# Editing a nanobody against a PTS sugar transporter subunit

The nanobody covers a strand, the neighboring helices and their connecting loops on PTS sugar transporter subunit IIBC from Eubacteriales. This surface mixes acidic and hydrophobic side chains.

Target sequence, possibly a single domain: MNNIVVICEDINCGNKLQESAKEFNYNIEFEIQNEDTIINEISEKDIKDASAVLFVINKGIEEVNEIERFIDVEYYEVEPCIALENPKQVISEIIADLN

Starting nanobody (VHH, 126 residues): EVQLVESGGGLVQPGGSLRLSCAASGRTLSGNDMAWYRQAPGKGRELVAGIDSKGGTEYADSVKGRFTISRDNAKNTLYLQMNSLRPEDTAVYYCAAPAIRRSYPGGFDPDDFDYWGQGTLVTVSS

The predicted pose of the binder on its target:
Amino acid sequence: MNNIVVICEDINCGNKLQESAKEFNYNIEFEIQNEDTIINEISEKDIKDASAVLFVINKGIEEVNEIERFIDVEYYEVEPCIALENPKQVISEIIADLN
Amino acid sequence: EVQLVESGGGLVQPGGSLRLSCAASGRTLSGNDMAWYRQAPGKGRELVAGIDSKGGTEYADSVKGRFTISRDNAKNTLYLQMNSLRPEDTAVYYCAAPAIRRSYPGGFDPDDFDYWGQGTLVTVSS
Repeated sequence: MNNIVVICEDINCGNKLQESAKEFNYNIEFEIQNEDTIINEISEKDIKDASAVLFVINKGIEEVNEIERFIDVEYYEVEPCIALENPKQVISEIIADLN
Repeated sequence: EVQLVESGGGLVQPGGSLRLSCAASGRTLSGNDMAWYRQAPGKGRELVAGIDSKGGTEYADSVKGRFTISRDNAKNTLYLQMNSLRPEDTAVYYCAAPAIRRSYPGGFDPDDFDYWGQGTLVTVSS
């Protein structure tokens, strides 16, 4: 299954990335973290089963809530502004790196 | 929007020094693989120095001991200190950064860099 897990701070980033990933036949499952709130929390199983994990955050990754789910997981990071401006570029680069 | 702007190039005599700067806007430079490349007339673009997401550095053999790459997170600026300049160092120098960061150092393959500055010319001549 071609699935990318995204942890973002803003639903707009998640939506743009999800729409862009469809052009590459990848599905995106994303959760949103706002301070102490997690919306659509992604399970550790789904994280481990994903083809890639992408954080779309302005904060340091150590500040991500329930970061224990990502122990020993390789991941990508991008600032929200880059993901909003160039969502297709972000997705295409991750996919190219995976293949 | 992400922009990289190089400065500090110019004309210098052999043995002289220059400090190149690359000011970044639209993102922070800390935690990124970044690099300086150069391109001399009639030649391909070559890596000069790189600094990875973990702070590790790499230098082309031709510049080791003479050039130092560094990053100032407070000023969001990448630097290249060039000492003991030689005529063969004459080139346009470019600052480069990727769009995404990896949880592991990605290396300094030019194909992995998405943002490039306009370049700053360094001429080393008598």

All structures, and all verdicts on whether binding rises, falls or holds, are computed rather than measured. Numbering is sequential along each chain and follows no antibody scheme. Every edit is made to the current lead, the best nanobody so far.

## Design 1: R27->E

In CDR1, R27 rests against target E79 and I82 and forms a salt bridge with E79. Reversing its charge leaves predicted affinity about the same, and the start remains the current lead. E27 still touches target E79, now like charge against like, which suggests that the bridge contributes little.

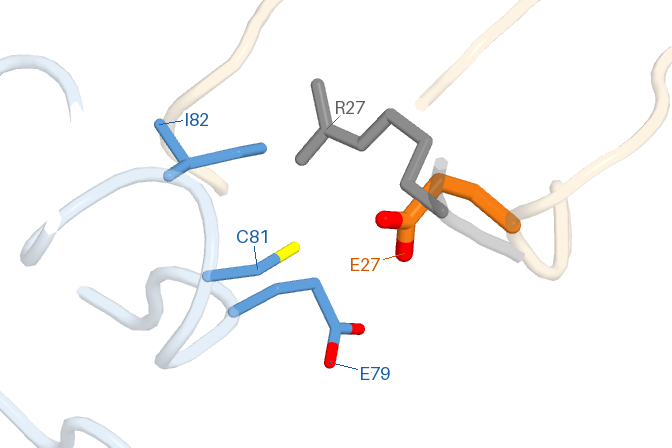
R27->E, with the old side chain in gray, the new one in orange, and target E79, C81 and I82 in blue. Throughout, dashed lines are the polar contacts of just the one model drawn; only those that persist from model to model count as bonds in the text.

## Design 2: I100->F

I100, in CDR3, nestles among target Y76, V78, V90 and E93. Predicted affinity is far lower with phenylalanine, and the edit is dropped. The model cannot place this nanobody reliably on the target, so no contacts are available to explain the loss.

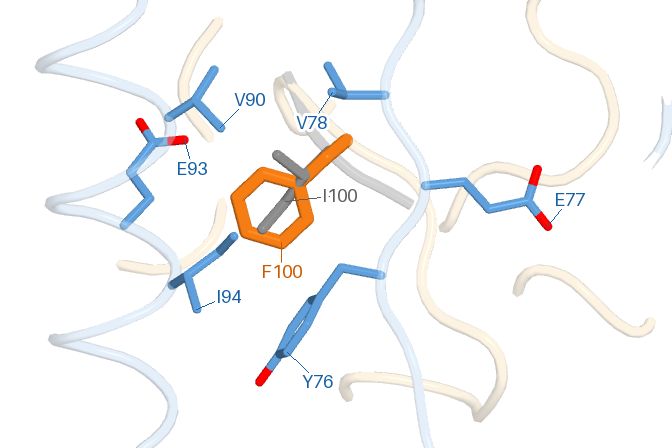
I100->F with target Y76, V78, V90, E93 and I94.

## Design 3: A99->V, R101->D, D114->N

In CDR3, A99 only grazes the target. R101 pairs its backbone with that of target E77 and forms salt bridges with E77 and E79, while D114 hydrogen-bonds to target Q89. Together the edits leave predicted binding essentially unchanged, and none is kept.

V99 meets target Q89 and V90, D101 retains only the backbone pairing, and N114 bonds to target E93. Binder T28 gains hydrogen bonds to target E79 as binder R27 loses its bridge there. Gains may be offsetting losses.

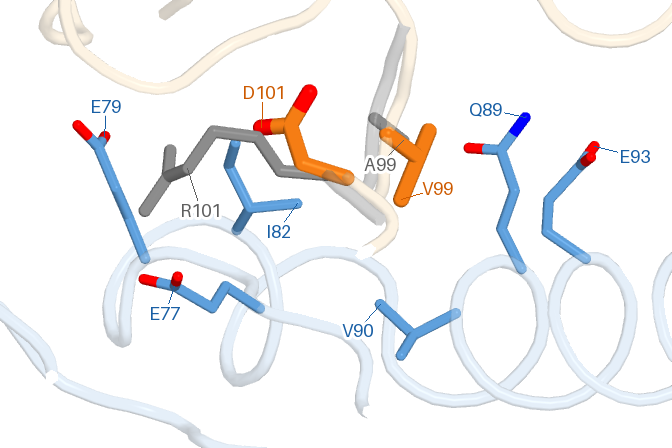
R101->D and A99->V with target E77, E79, Q89 and V90.

## Design 4: N32->S

N32, in CDR1, makes no lasting contact with the target. Predicted affinity holds steady, and the current lead stands. Serine makes no lasting contact either, which probably explains the indifference.

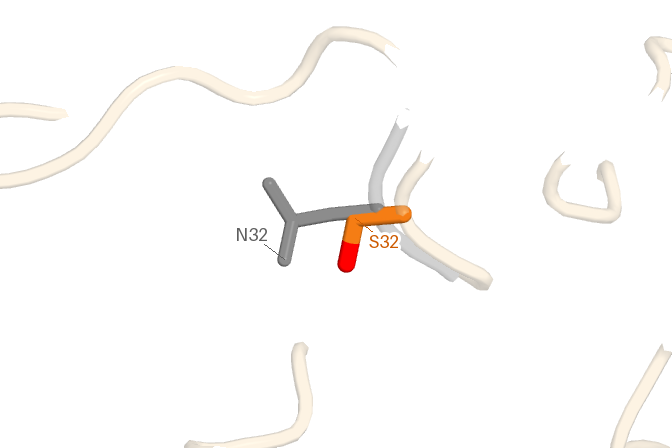
N32->S, with no target residue near enough to draw.

## Design 5: Y104->R

Y104, in CDR3, lies against target E74 and hydrogen-bonds to target D97. Arginine is predicted to boost binding, and this design becomes the current lead. R104 keeps the contact with E74 and forms salt bridges to both acids. A long, positive side chain likely suits the space between two carboxylates better than a neutral ring.

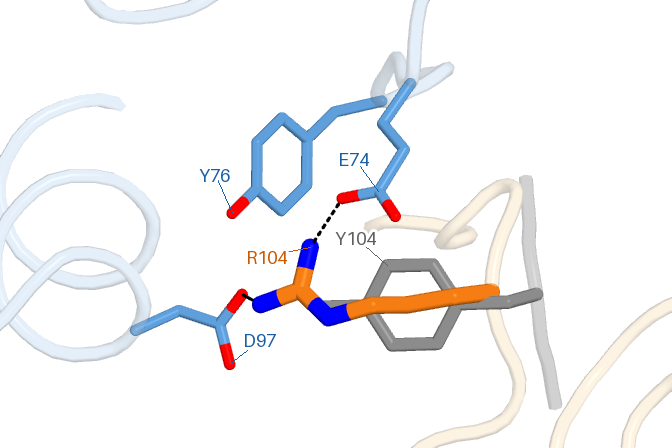
Y104->R with target E74, Y76 and D97.

## Design 6: R102->A

Nearby in CDR3, R102 leans on target Y76 and makes a salt bridge with target D97. Predicted affinity is lower with alanine, so arginine stays. A102 still touches Y76 but cannot pair with the acid, and that missing charge pair is the likely cost.

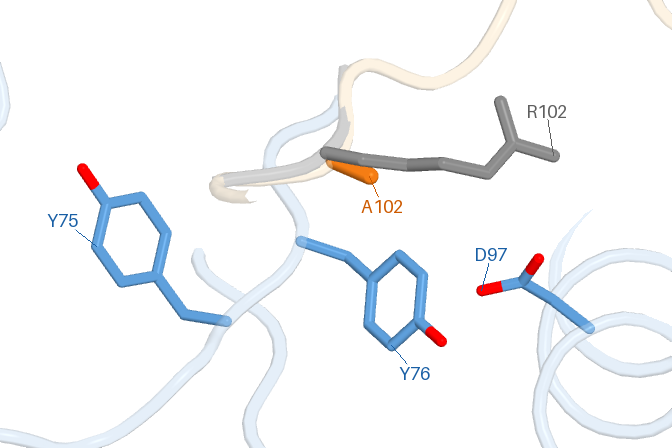
R102->A with target Y75, Y76 and D97.

## Design 7: D114->A

D114 hydrogen-bonds to target Q89 while sitting near the like charge of target E93. The edit makes little difference to predicted binding and is not adopted. A114 rests against Q89 and has a backbone hydrogen bond with E93. Relief from repulsion may balance the loss of the original bond.

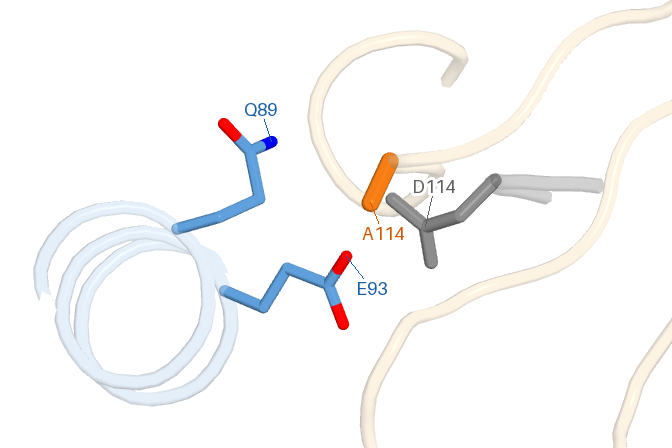
D114->A with target Q89 and E93.

## Design 8: A99->L

A99 makes only glancing contact with target E77, V78, I82 and E93. With leucine, predicted affinity is higher, giving a new current lead. L99 settles against target I82, Q89, V90 and E93, and binder I100 now also reaches target I94. The larger side chain probably buries helical surface that a methyl group leaves uncovered.

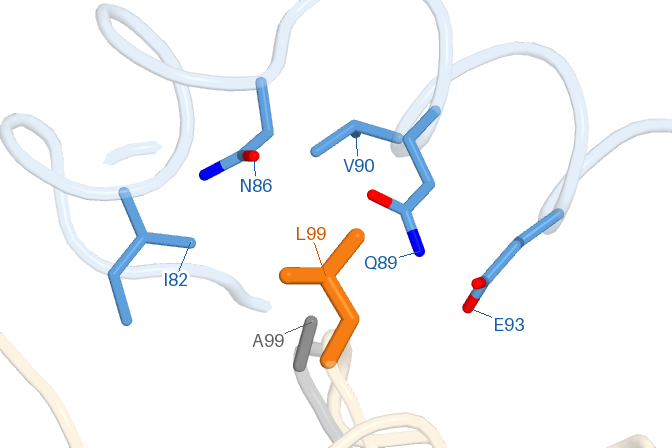
A99->L with target I82, N86, Q89, V90 and E93.

## Design 9: P110->E, D111->S, D112->L

None of these CDR3 residues holds a steady contact with the target. The trio is predicted to boost binding, and all three edits enter the current lead.

The new side chains also lack steady contacts, although binder L99 adds one with target N86. The contacts explain little here. Altered loop shape or slightly less negative charge near an acidic target could contribute, but no single edit can be credited.

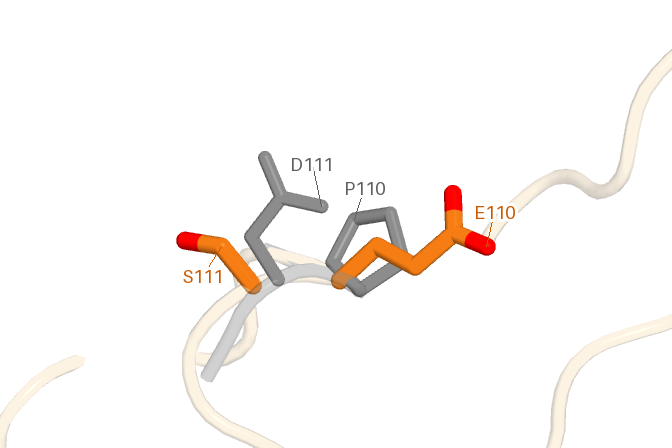
P110->E and D111->S, with no target residue close enough to show.

## Design 10: R101->Y

R101 pairs backbone to backbone with target E77 and forms salt bridges with target E77 and E79. Tyrosine is predicted to diminish binding and is set aside. Y101 preserves the backbone bond and touches target Y75 and E77, but both bridges disappear. Their loss is the likely cause; in design 3, the accompanying changes may have masked a similar cost.

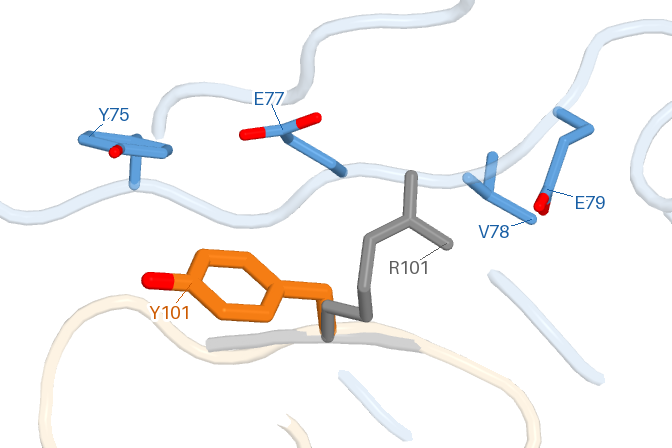
R101->Y with target Y75, E77, V78 and E79.

## Design 11: R102->N

R102 contacts target Y76 and pairs its charge with target D97. Asparagine gives lower predicted affinity, leaving the current lead in place. N102 keeps the Y76 contact and hydrogen-bonds to D97. Taken with the alanine result, this suggests that a neutral hydrogen bond cannot replace the salt bridge.

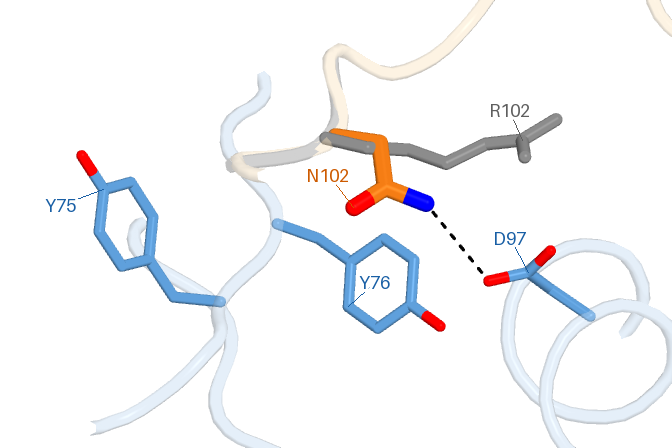
R102->N with target Y75, Y76 and D97.

## Design 12: S103->N, R104->H, D114->E

In CDR3, S103 hydrogen-bonds to the backbone of target Y75, R104 bridges target E74 and D97, and D114 bonds to target Q89. Predicted affinity is far lower for the combination, which is discarded.

N103 bonds to the backbone of target V73 and Y75, and E114 retains the bond to Q89. H104 trades both salt bridges for hydrogen bonds to target Y76 and D97, while binder I100 loses target V78. Histidine is mostly neutral, so lost charge is a plausible factor, though the edits cannot be separated.

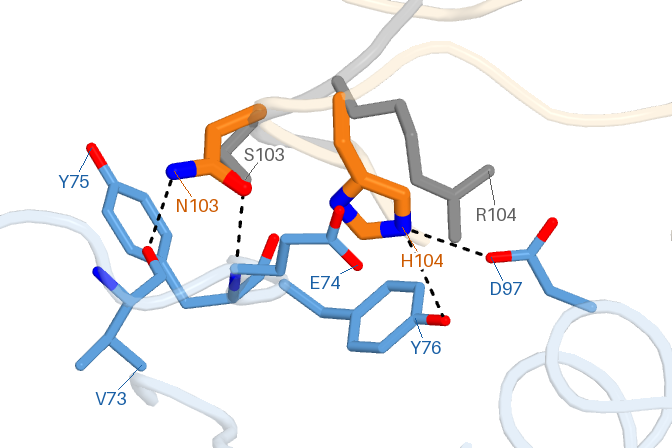
R104->H and S103->N with target V73, E74, Y75, Y76 and D97.

## Design 13: I100->Y, R101->H, R104->N

I100 sits among target Y76, V78, V90, E93 and I94, while the two arginines pair with target E77, E79, E74 and D97. These edits are predicted to diminish binding sharply, and none goes forward.

Y100 loses target V90, H101 keeps its backbone bond to target E77, and N104 hydrogen-bonds to target E74. The salt bridges of both arginines are gone, and binder L99 loses target N86 and E93. Lost charge and disturbed packing may both contribute.

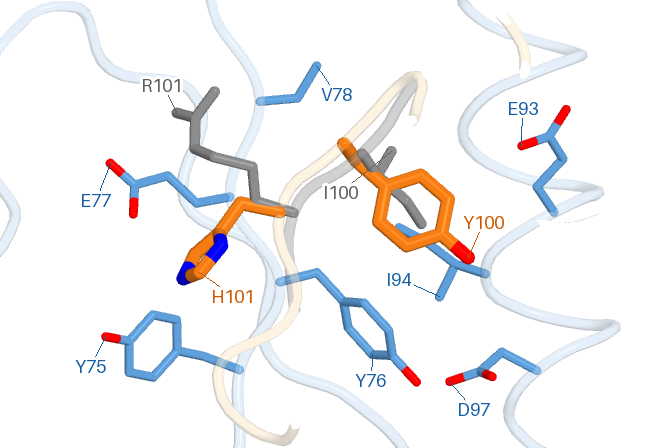
I100->Y and R101->H with target Y76, E77, V78, E93 and I94.

## Design 14: I100->L

I100 spans Y76 and V78 on the target's strand and V90, E93 and I94 on its helix. Predicted affinity is about level with leucine, so isoleucine remains. L100 touches the same residues, although binder L99 slips from target N86. The patch appears to accept either branching pattern.

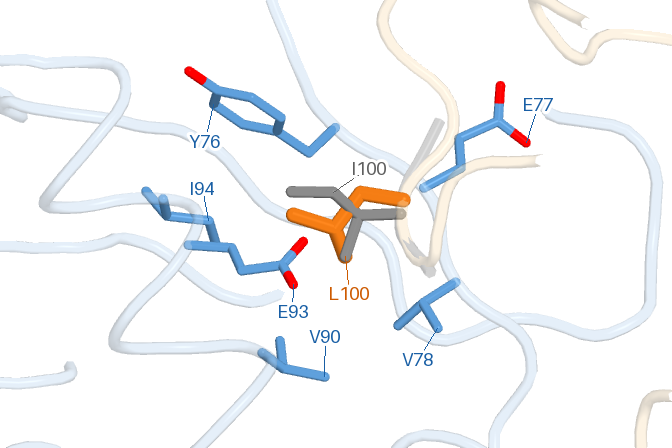
I100->L with target Y76, V78, V90, E93 and I94.

## Design 15: I100->F

The edit from design 2 returns on the current lead, where I100 occupies the same patch but has L99 as its neighbor. This time predicted binding is roughly preserved, and the current lead is unchanged.

F100 keeps all of isoleucine's partners, though binder L99 loses target E93 and binder R104 loses its bridge to target D97. The intervening edits may help the loop accommodate the ring. An edit's effect can depend strongly on its background.

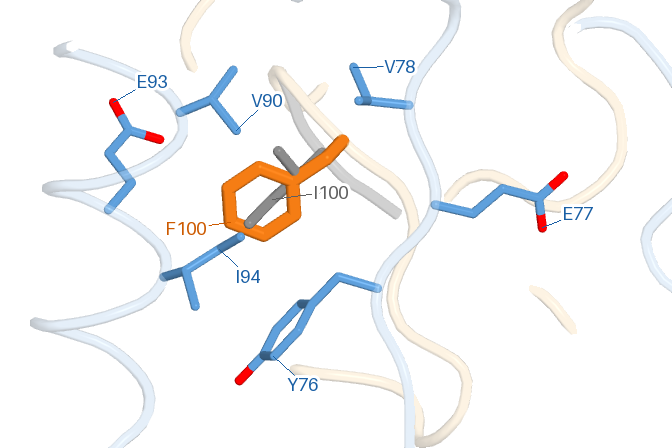
I100->F with target Y76, E77, V78, V90, E93 and I94.

## Design 16: G31->N, L99->A, G107->N

G31 in CDR1 and G107 in CDR3 have no stable target contacts, whereas L99 covers target I82, N86, Q89, V90 and E93. Predicted affinity is lower, and the set is dropped.

A99 is left with a backbone hydrogen bond to target E93, and N31 finds no steady partner. N107 bonds to target D97, and binder L112 meets target A96 and D97. These additions apparently fail to make up for the lost leucine packing.

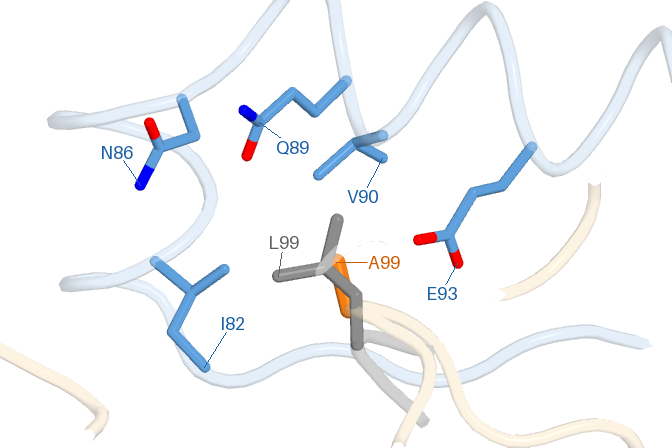
L99->A with target I82, N86, Q89, V90 and E93.

## Design 17: Y115->S

Y115, at the end of CDR3, just brushes target I82. Serine leaves predicted affinity much as it was and is not retained. S115 has no lasting contact, and several interactions shift elsewhere, including loss of the bridge from binder R104 to target D97. The ring seems to add little.

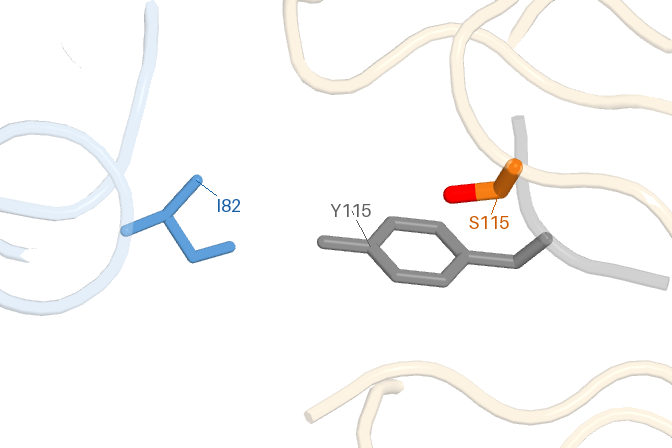
Y115->S with target I82.

## Design 18: L99->A

Here L99, which lies against target I82, N86, Q89, V90 and E93, is edited alone. Predicted affinity is far lower, so leucine stays. A99 merely skims the surface, binder I100 loses target V90, and binder R104 loses its bridge to target D97. In agreement with design 8, leucine probably supplies packing of its own and steadies the neighboring loop.

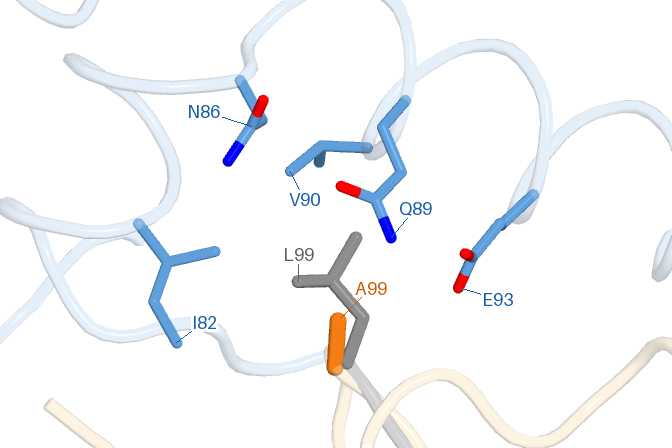
L99->A beside target I82, N86, Q89, V90 and E93.

## The final design and what the target wants

Design 9 is the best overall, carrying Y104->R, A99->L, P110->E, D111->S and D112->L. Its predicted affinity is far higher than that of the start, and its interface is modelled with moderate confidence.

Final sequence: EVQLVESGGGLVQPGGSLRLSCAASGRTLSGNDMAWYRQAPGKGRELVAGIDSKGGTEYADSVKGRFTISRDNAKNTLYLQMNSLRPEDTAVYYCAAPLIRRSRPGGFDESLFDYWGQGTLVTVSS

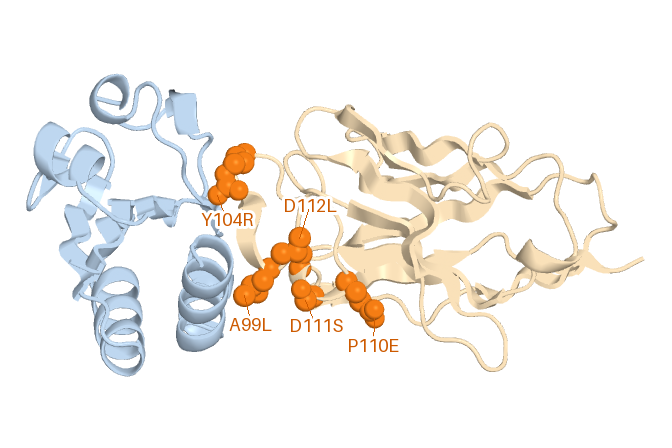
The final complex, with the target in pale blue, the nanobody in pale orange, and side chains that differ from the start as orange spheres.

The predictions favor an interface carried by binder residues 99 to 104. At 99 they favor leucine, which covers the target around I82, Q89 and V90. At 100 they favor a hydrophobic side chain against target Y76, V78, V90 and I94. Isoleucine and leucine serve about equally, while phenylalanine is tolerated only in the later background.

Around that core, the predictions favor arginines facing the target's acids: binder R101 for E77 and E79, binder R102 for D97, and binder R104 for E74 and D97, although that last bridge can lapse with little predicted cost. Binder R101 and S103 also pair their backbones with target E77 and Y75, respectively. Binder E110, S111 and L112 are favored as a group, for reasons the contacts leave unclear.

Binder positions 27, 32, 114 and 115 tolerate the single edits tried. The changes to avoid, on these predictions, are shrinking L99 to alanine and replacing the arginines at 101, 102 or 104 with neutral residues, even ones that can still form hydrogen bonds.